Target: thymidylate kinase from the spotted fever group.

Target sequence: MNSTNRVKRGRFITLEGVDGSGKSTQCRILKEYLISRDIPVMSTREPGGTEIAEEMRSILVHRDLLPMSELLQVMAARYDHIVKKILPAIEAGYTVICDRFIDSTVVYQGLEIDSGMELVYSLHKKLMPSIMPDITFFIDIEPVLAMERVKVRNGSNYSSSNLRNNRFDIKDLDYYKKIHNGFRTLADKYLKRIKTIKVTALSTPTPTHKIITRYYQGLDLGYAKQI

Starting minibinder: MEDYEDLTLEDLDELMEEYAEEYAELYANYGGGHPDPEFLDDFKEELKDLAYKLYEAHKKGELSSEEFVIRFAVAMYVFWEDYI

The two are predicted to dock like this:
């Protein structure tokens, strides 16, 4: 008799990386993979995931905030998201796939604050319900490729004129390199939780997806017992 | 990038066919639906036209080898990501 765990808790999976790394595609493909195997799954994102957290995201995206204000806003959105959506889903046996979580905050907000990376982890530990990802996938792409993917997508039409622009904006690239190095540093520090998956310039999503599913299959998945 | 520094038109054609095959499998297995085959064929021809124009620009010296590979790689990625 196992009266303490009658519904097995779901897994908490996060994906991290610079914008343009293909995280959202991998989240979508992983969700469909889990659905095809009859595994209860919920996908979400940060900042956001609840009605109120999405409103907080809108401020973060459209307004200039001081670095500390930005950090605190992200943390407020995270608290709402964890309490209302992530933790209830995990306790109900759902695997949760979250596009960005604590590691994004450490890199994007923490690097803009003196000793901010340590501060972000301390705040998370002290303020959030006790939850950390079971596994985090860092989608590691070369910064120049990520930057160019975002620029072309935001420029809309996939025309030859958009793709023939010869200059890379060196200041934008320096920012992408800073963020990328931040994620690399975290991945090296937390090797048990963070799995780095290198994406090459011409690879499709499939090789990355296969690596992700191999790691996922290595977890205890109790959800598919009759299969 | 150096693994792709000397791409030929045949290499581009092979890469584009490999992408089309893998994305067709992704749509069939993990996508939200199946794209219209006629629309997909038109889209593949648009990508091919763009890739050839980038290759021609490179041959004319308007793009360095690195710039060409990056632009081609970005075109492949952005073009197909809209269908997943």
């Amino acid at each position: 008799m196992n009266s303490t765990n009658r519904v097995k808790r779901g897994r908490f999976i996060t994906l991290e990386g610079v914008d343009g790394s293909g995280k959202s595609t991998q989240c979508r493909i992983l969700k469909e993979y889990l659905i095809s195997r009859d595994i209860p799954v919920m996908s979400t994102r940060e900042p956001g995931g609840t009605e109120i957290a999405e409103e907080m995201r809108s401020i973060l995206v459209h307004r200039d905030l001081l670095p500390m204000s930005e950090l605190l806003q992200v943390m407020a959105a995270r608290y709402d998201h964890i309490v209302k959506k992530i933790l209830p889903a995990i306790e109900a046996g759902y695997t949760v796939i979250c596009d960005r979580f604590i590691d994004s905050t450490v890199v994007y907000q923490g690097l803009e604050i003196d000793s901010g990376m340590e501060l972000v982890y301390s705040l998370h530990k002290k303020l959030m319900p006790s939850i950390m990802p079971d596994i985090t996938f860092f989608i590691d792409i070369e910064p120049v490729l990520a930057m160019e993917r975002v620029k072309v997508r935001n420029g809309s039409n996939y025309s030859s004129s958009n793709l023939r622009n010869n200059r890379f904006d060196i200041k934008d690239l320096d920012y992408y390199k800073k963020i990328h190095n931040g994620f690399r540093t975290l991945a090296d520090k937390y090797l048990k939780r963070i799995k780095t998956i290198k994406v090459t310039a011409l690879s499709t999503p499939t090789p990355t997806h296969k690596i992700i599913t191999r790691y996922y299959q290595g977890l205890d998945l109790g959800y598919a017992k009759q299969i | 990038m150096e693994d792709y520094e000397d791409l030929t038109l045949e290499d581009l054609d092979e890469l584009m066919e490999e992408y089309a095959e893998e994305y067709a499998e992704l749509y069939a297995n993990y996508g939200g639906g199946h794209p219209d085959p006629e629309f997909l064929d038109d889209f593949k021809e648009e990508l091919k036209d763009l890739a050839y124009k980038l290759y021609e620009a490179h041959k004319k010296g308007e793009l360095s080898s690195e710039e060409f590979v990056i632009r081609f790689a970005v075109a492949m990625y952005v073009f197909w990501e809209d269908y997943i």

All structures and binding effects described here were computed, and none was measured.

## Mutant 1: V74A

After the binder swap V74A, the predicted interface was plausibly more stable. In helix 3, V74 had rested against target E148, R149 and V152, and alanine kept the first two. The smaller side chain may have let the helix settle closer, since binder R71, Y77 and V78 gained contacts with target E148, P205 and R149, respectively. The swap was carried forward.

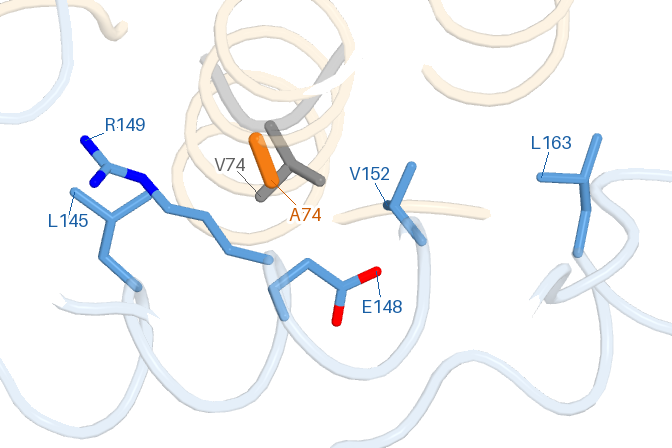
V74A near target E148, R149 and V152, with the old side chain gray, the new one orange and target residues blue. The close-ups each come from a single predicted structure, whose polar contacts are dashed; the text counts only contacts that most of the models share.

## Mutant 2: L26Y

L26Y was predicted to enhance affinity. In binder helix 1, tyrosine preserved leucine's packing against target I29 and added a hydrogen bond to target E32, probably helped by its longer reach and polar tip. Binder Y77 and W80 also picked up target T204. V74A/L26Y became the best design so far.

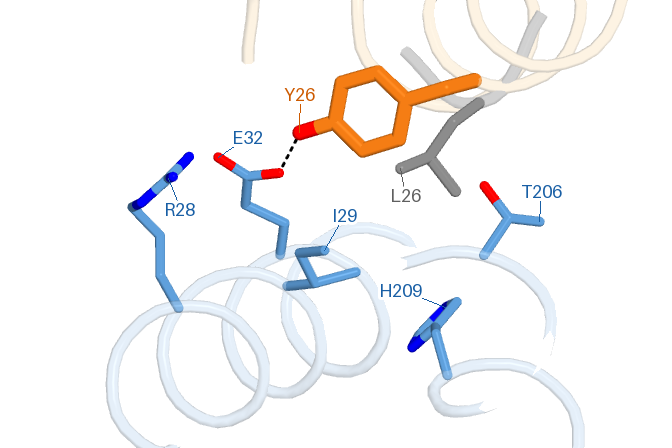
L26Y beside target I29, E32 and H209.

## Mutant 3: Y19A/L50F/Y77E

Y19A/L50F/Y77E was flagged for a large predicted loss of affinity and was dropped. In binder helix 1, A19 lost the hydrogen bond to the target's L202 backbone and only grazed its T204. Binder E77 formed a salt bridge with target R149 but gave up target T204 and P205, while binder F50 leaned on target Y158. Removing two rings from the target's 200–204 loop may have outweighed these gains, though no swap was isolated.

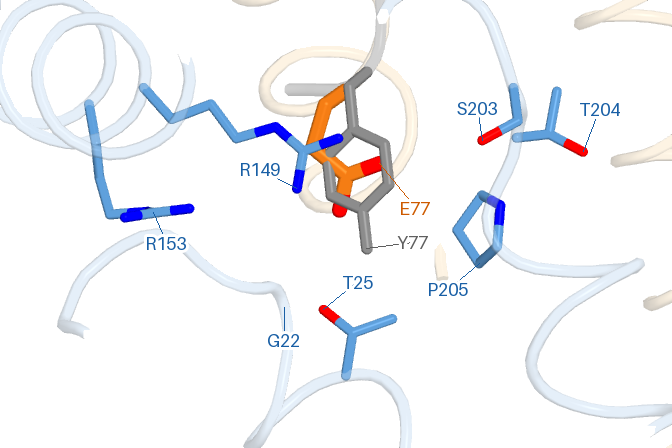
Y77E with target R149, T204 and P205.

## Mutant 4: R71W

With R71W, the modelled interface was plausibly less stable, so arginine stayed. From binder helix 3, R71 had touched target E148, Y158 and N166 and hydrogen-bonded to the N166 backbone. Tryptophan lay against target L163 and N166 without that bond, suggesting that a flexible, positive side chain suited this site better than a rigid ring.

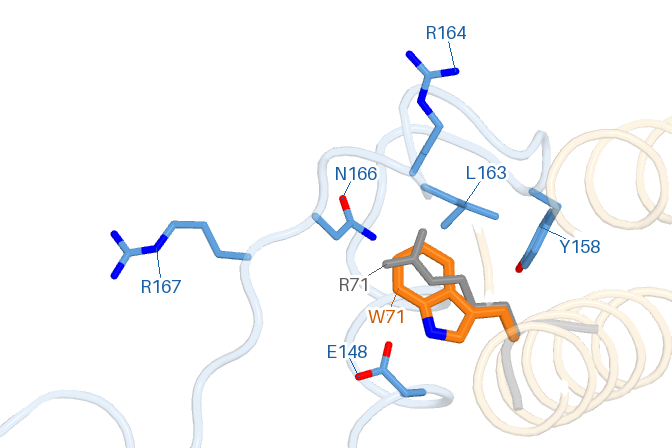
R71W among target E148, Y158, L163 and N166.

## Mutant 5: M1S/D3I/A75F

M1S/D3I/A75F was computed to be roughly affinity-neutral and was not kept. Binder S1, like M1, only brushed target E142, and D3I removed a negative charge near that glutamate without forming a lasting contact. Binder F75 met target V152, but binder I70 and R71 lost packing with target F168 and N166, so gains and losses may have cancelled.

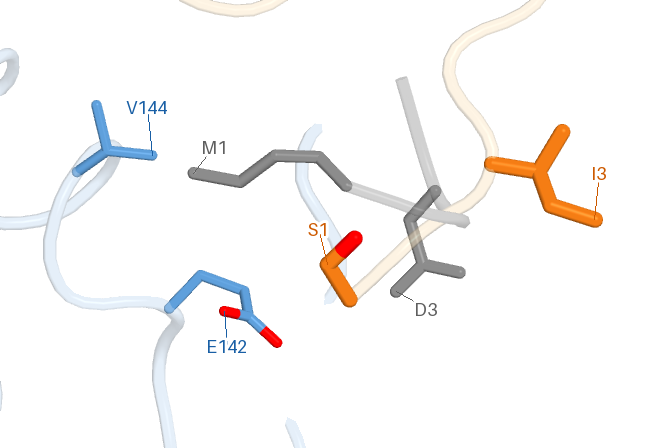
M1S/D3I near target E142 and V144.

## Mutant 6: W80N

The prediction flagged W80N for a possible large affinity loss, and it was discarded. In binder helix 3, tryptophan had covered target T204 and P205, whereas the small, polar asparagine made no persistent contact. The hydrogen bonds from binder Y19 and Y26 also disappeared, so the ring may have helped seat helix 1 too.

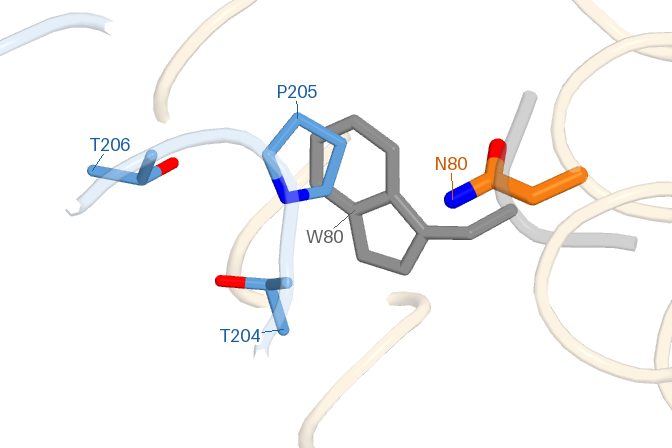
W80N beside target T204, P205 and T206.

## Mutant 7: E22K

The predicted interface after E22K was plausibly far less stable than in the best design so far. In binder helix 1, lysine still touched target T204 but lacked glutamate's hydrogen bond to it, and binder Y26 lost its bond to target E32. The threonine hydroxyl probably favored an acceptor, which lysine's side chain could not supply. E22 was retained.

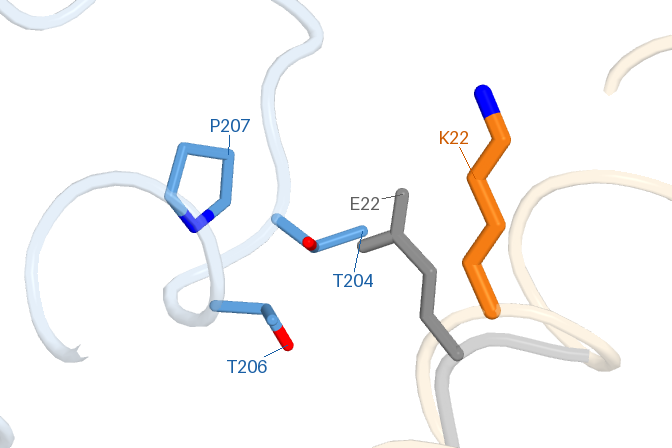
E22K near target T204, T206 and P207.

## Mutant 8: F72W/A74D/I84E

F72W/A74D/I84E was predicted to reduce affinity sharply and was rejected. Binder F72 had contacted target L202, binder A74 target E148 and R149, and the binder's terminal I84 target R28 and I29. The mutant could not be placed reliably, so no new contacts explained the result. Aspartate may have been too large or too negative beside target E148, but either other swap could have contributed.

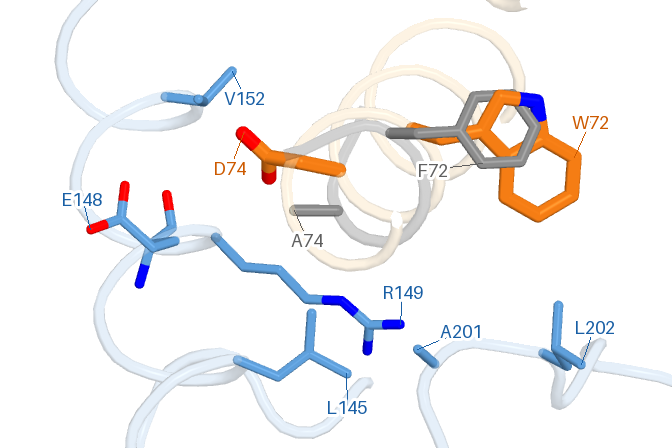
F72W/A74D with target E148, R149 and L202.

## Mutant 9: A57R/A73D/E81P

A57R/A73D/E81P drew a flag for a steep fall in predicted affinity and was set aside. Binder D73 gained a salt bridge to target R149 and a hydrogen bond to the target's L202 backbone, while binder R57 found no stable partner. E81P erased a hydrogen bond to target T25 and a salt bridge to target R153. Proline may also have distorted binder helix 3, although the three effects could not be separated.

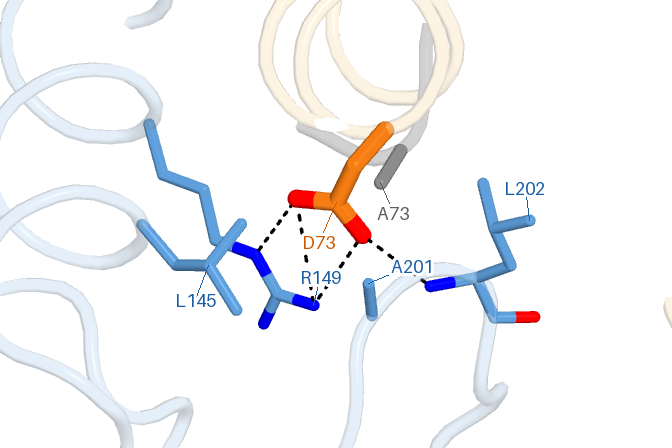
A73D among target L145, R149, A201 and L202.

## Mutant 10: Y26S/Y30V/R71M

After Y26S/Y30V/R71M, the computed interface was plausibly less stable. The binder's two tyrosines had hydrogen-bonded to target E32 and H209. Its S26 bonded to target T206 instead, and its V30 simply packed against target I29 and H209. Binder M71 held target Y158 but lost E148 and N166. The whole binder shifted, making any one swap hard to blame, and none was kept.

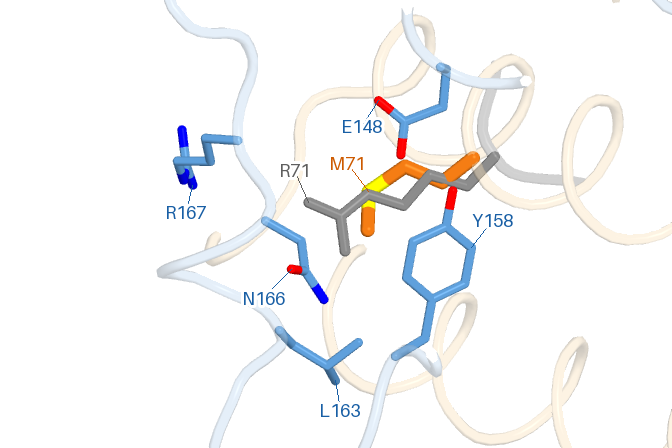
R71M near target E148, Y158 and N166.

## Mutant 11: Y77L

Y77L was an affinity-reducing swap in the prediction and was not adopted. Leucine retained target R149 and P205 but missed T204, and binder M76 came away from target L202. A shorter, purely nonpolar side chain seemed a poorer match for this partly polar site.

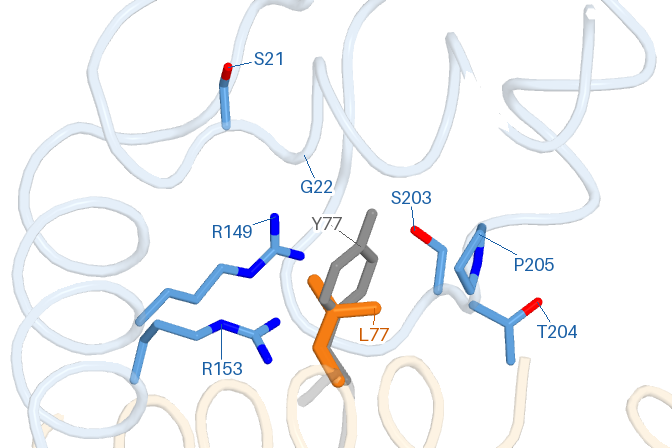
Y77L beside target R149, T204 and P205.

## Mutant 12: E22D/R71K/Y77Q

E22D/R71K/Y77Q was flagged as making little difference to predicted affinity. Binder D22 hydrogen-bonded to target T206 instead of T204, and binder K71 lost target N166 but formed a salt bridge with target E148. Binder Q77 traded ring packing for hydrogen bonds to target R149 and the backbone of target T200 and S203. These polar contacts apparently made up for those lost. V74A/L26Y remained the best design so far.

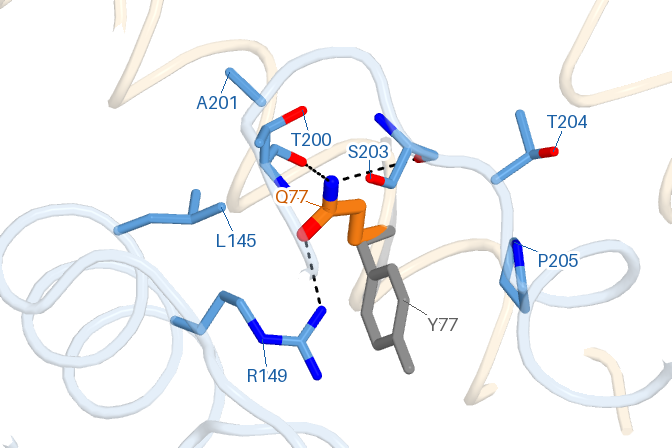
Y77Q with target R149, T200 and S203.

## Mutant 13: E18K/Y19F/A73S

The modelled interface after E18K/Y19F/A73S was plausibly more stable. In binder helix 1, K18 reached target T204, where E18 had made no regular contact. Binder F19 gave up the hydrogen bond to the target's L202 backbone but covered its P205 as well as T204. In binder helix 3, S73 kept alanine's packing on target A201 and added a hydrogen bond to that residue's backbone.

Binder Y4 also gained hydrogen bonds to target E142 and A201, while binder Y26 lost its bond to target E32. A better fit around the target's 200–204 loop may explain the gain, but no single swap could be credited. All three were carried forward.

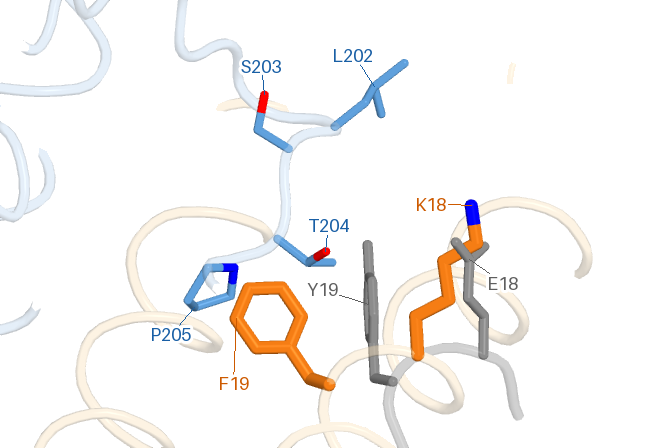
E18K/Y19F near target L202, T204 and P205.

## Mutant 14: Y4L

Y4L was expected to reduce affinity greatly relative to the best design so far, and was dropped. From the binder's N-terminal loop, Y4 had packed against target A201 and L202 and hydrogen-bonded to target E142 and the A201 backbone. Leucine sustained none of this, and the binder moved on the target. The ring and hydroxyl had probably anchored this end.

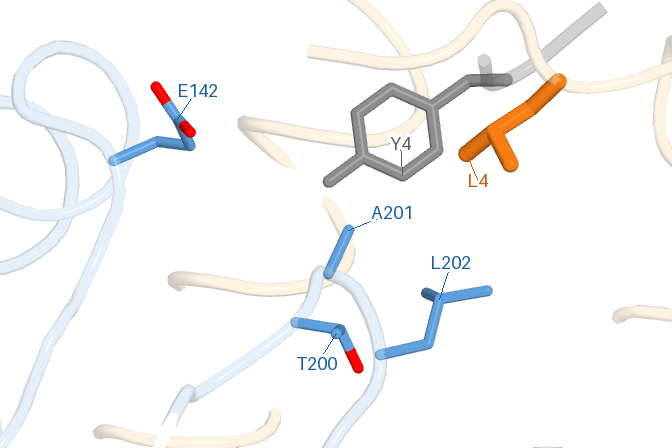
Y4L beside target E142, A201 and L202.

## Mutant 15: E62L/I70M/A74H

E62L/I70M/A74H raised a flag for a large loss of computed affinity and was rejected. Binder E62, in a loop, had made no consistent contact, whereas binder I70 had nestled among target V144, L145, E148 and F168. No dependable bound arrangement emerged, leaving the cause uncertain. Histidine may have crowded target E148 and R149 where alanine had fitted, in keeping with the poorer showing of designs with valine or aspartate there.

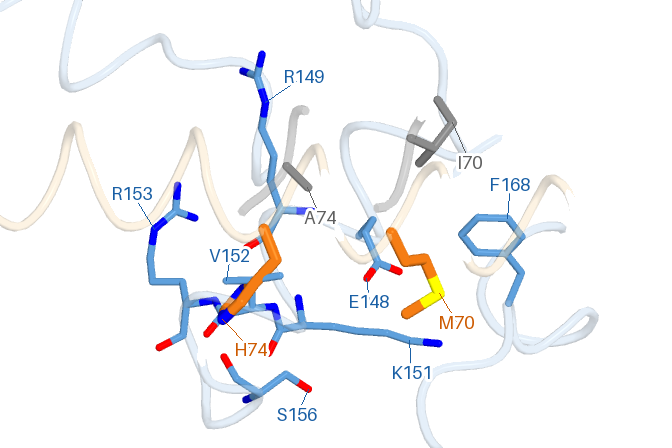
I70M/A74H laid onto the earlier design's pose, near target E148, R149, V152 and F168.

## Final design

The best design overall combined V74A, L26Y and E18K/Y19F/A73S. It was predicted to bind far better than the starting design, and its interface was modelled with confidence.

Final sequence: MEDYEDLTLEDLDELMEKFAEEYAEYYANYGGGHPDPEFLDDFKEELKDLAYKLYEAHKKGELSSEEFVIRFSAAMYVFWEDYI

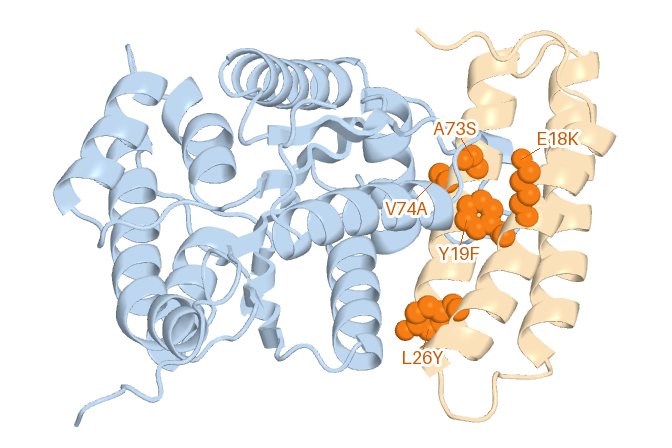
The final complex, with the target pale blue, the binder pale orange and side chains that differ from the start as orange spheres.

## What the predictions favored

The predictions favored a binder that surrounded target T200–T206. Single swaps supported tyrosine at binder position 4, tryptophan at 80 and a hydrogen-bond acceptor at 22. Binder position 77 suited tyrosine better than leucine, with glutamine tolerated in combination. Binder K18, F19 and S73 helped as a group.

Against the target helix bearing E148 and R149, the preference was for a small residue at binder position 74 and a flexible, positive one at 71. Nonpolar I70 and acidic E81 of the binder also held contacts, though neither was tested alone. Facing target I29–Y33, the best design had tyrosines at binder positions 26 and 30, with only the first tested separately.

The swaps to avoid were those that stripped rings from binder positions 4 or 80, reversed the charge at 22 or put tryptophan at 71, and probably those that enlarged 74 or put proline in helix 3. A new salt bridge to target R149 did not rescue mutants that also gave up established contacts.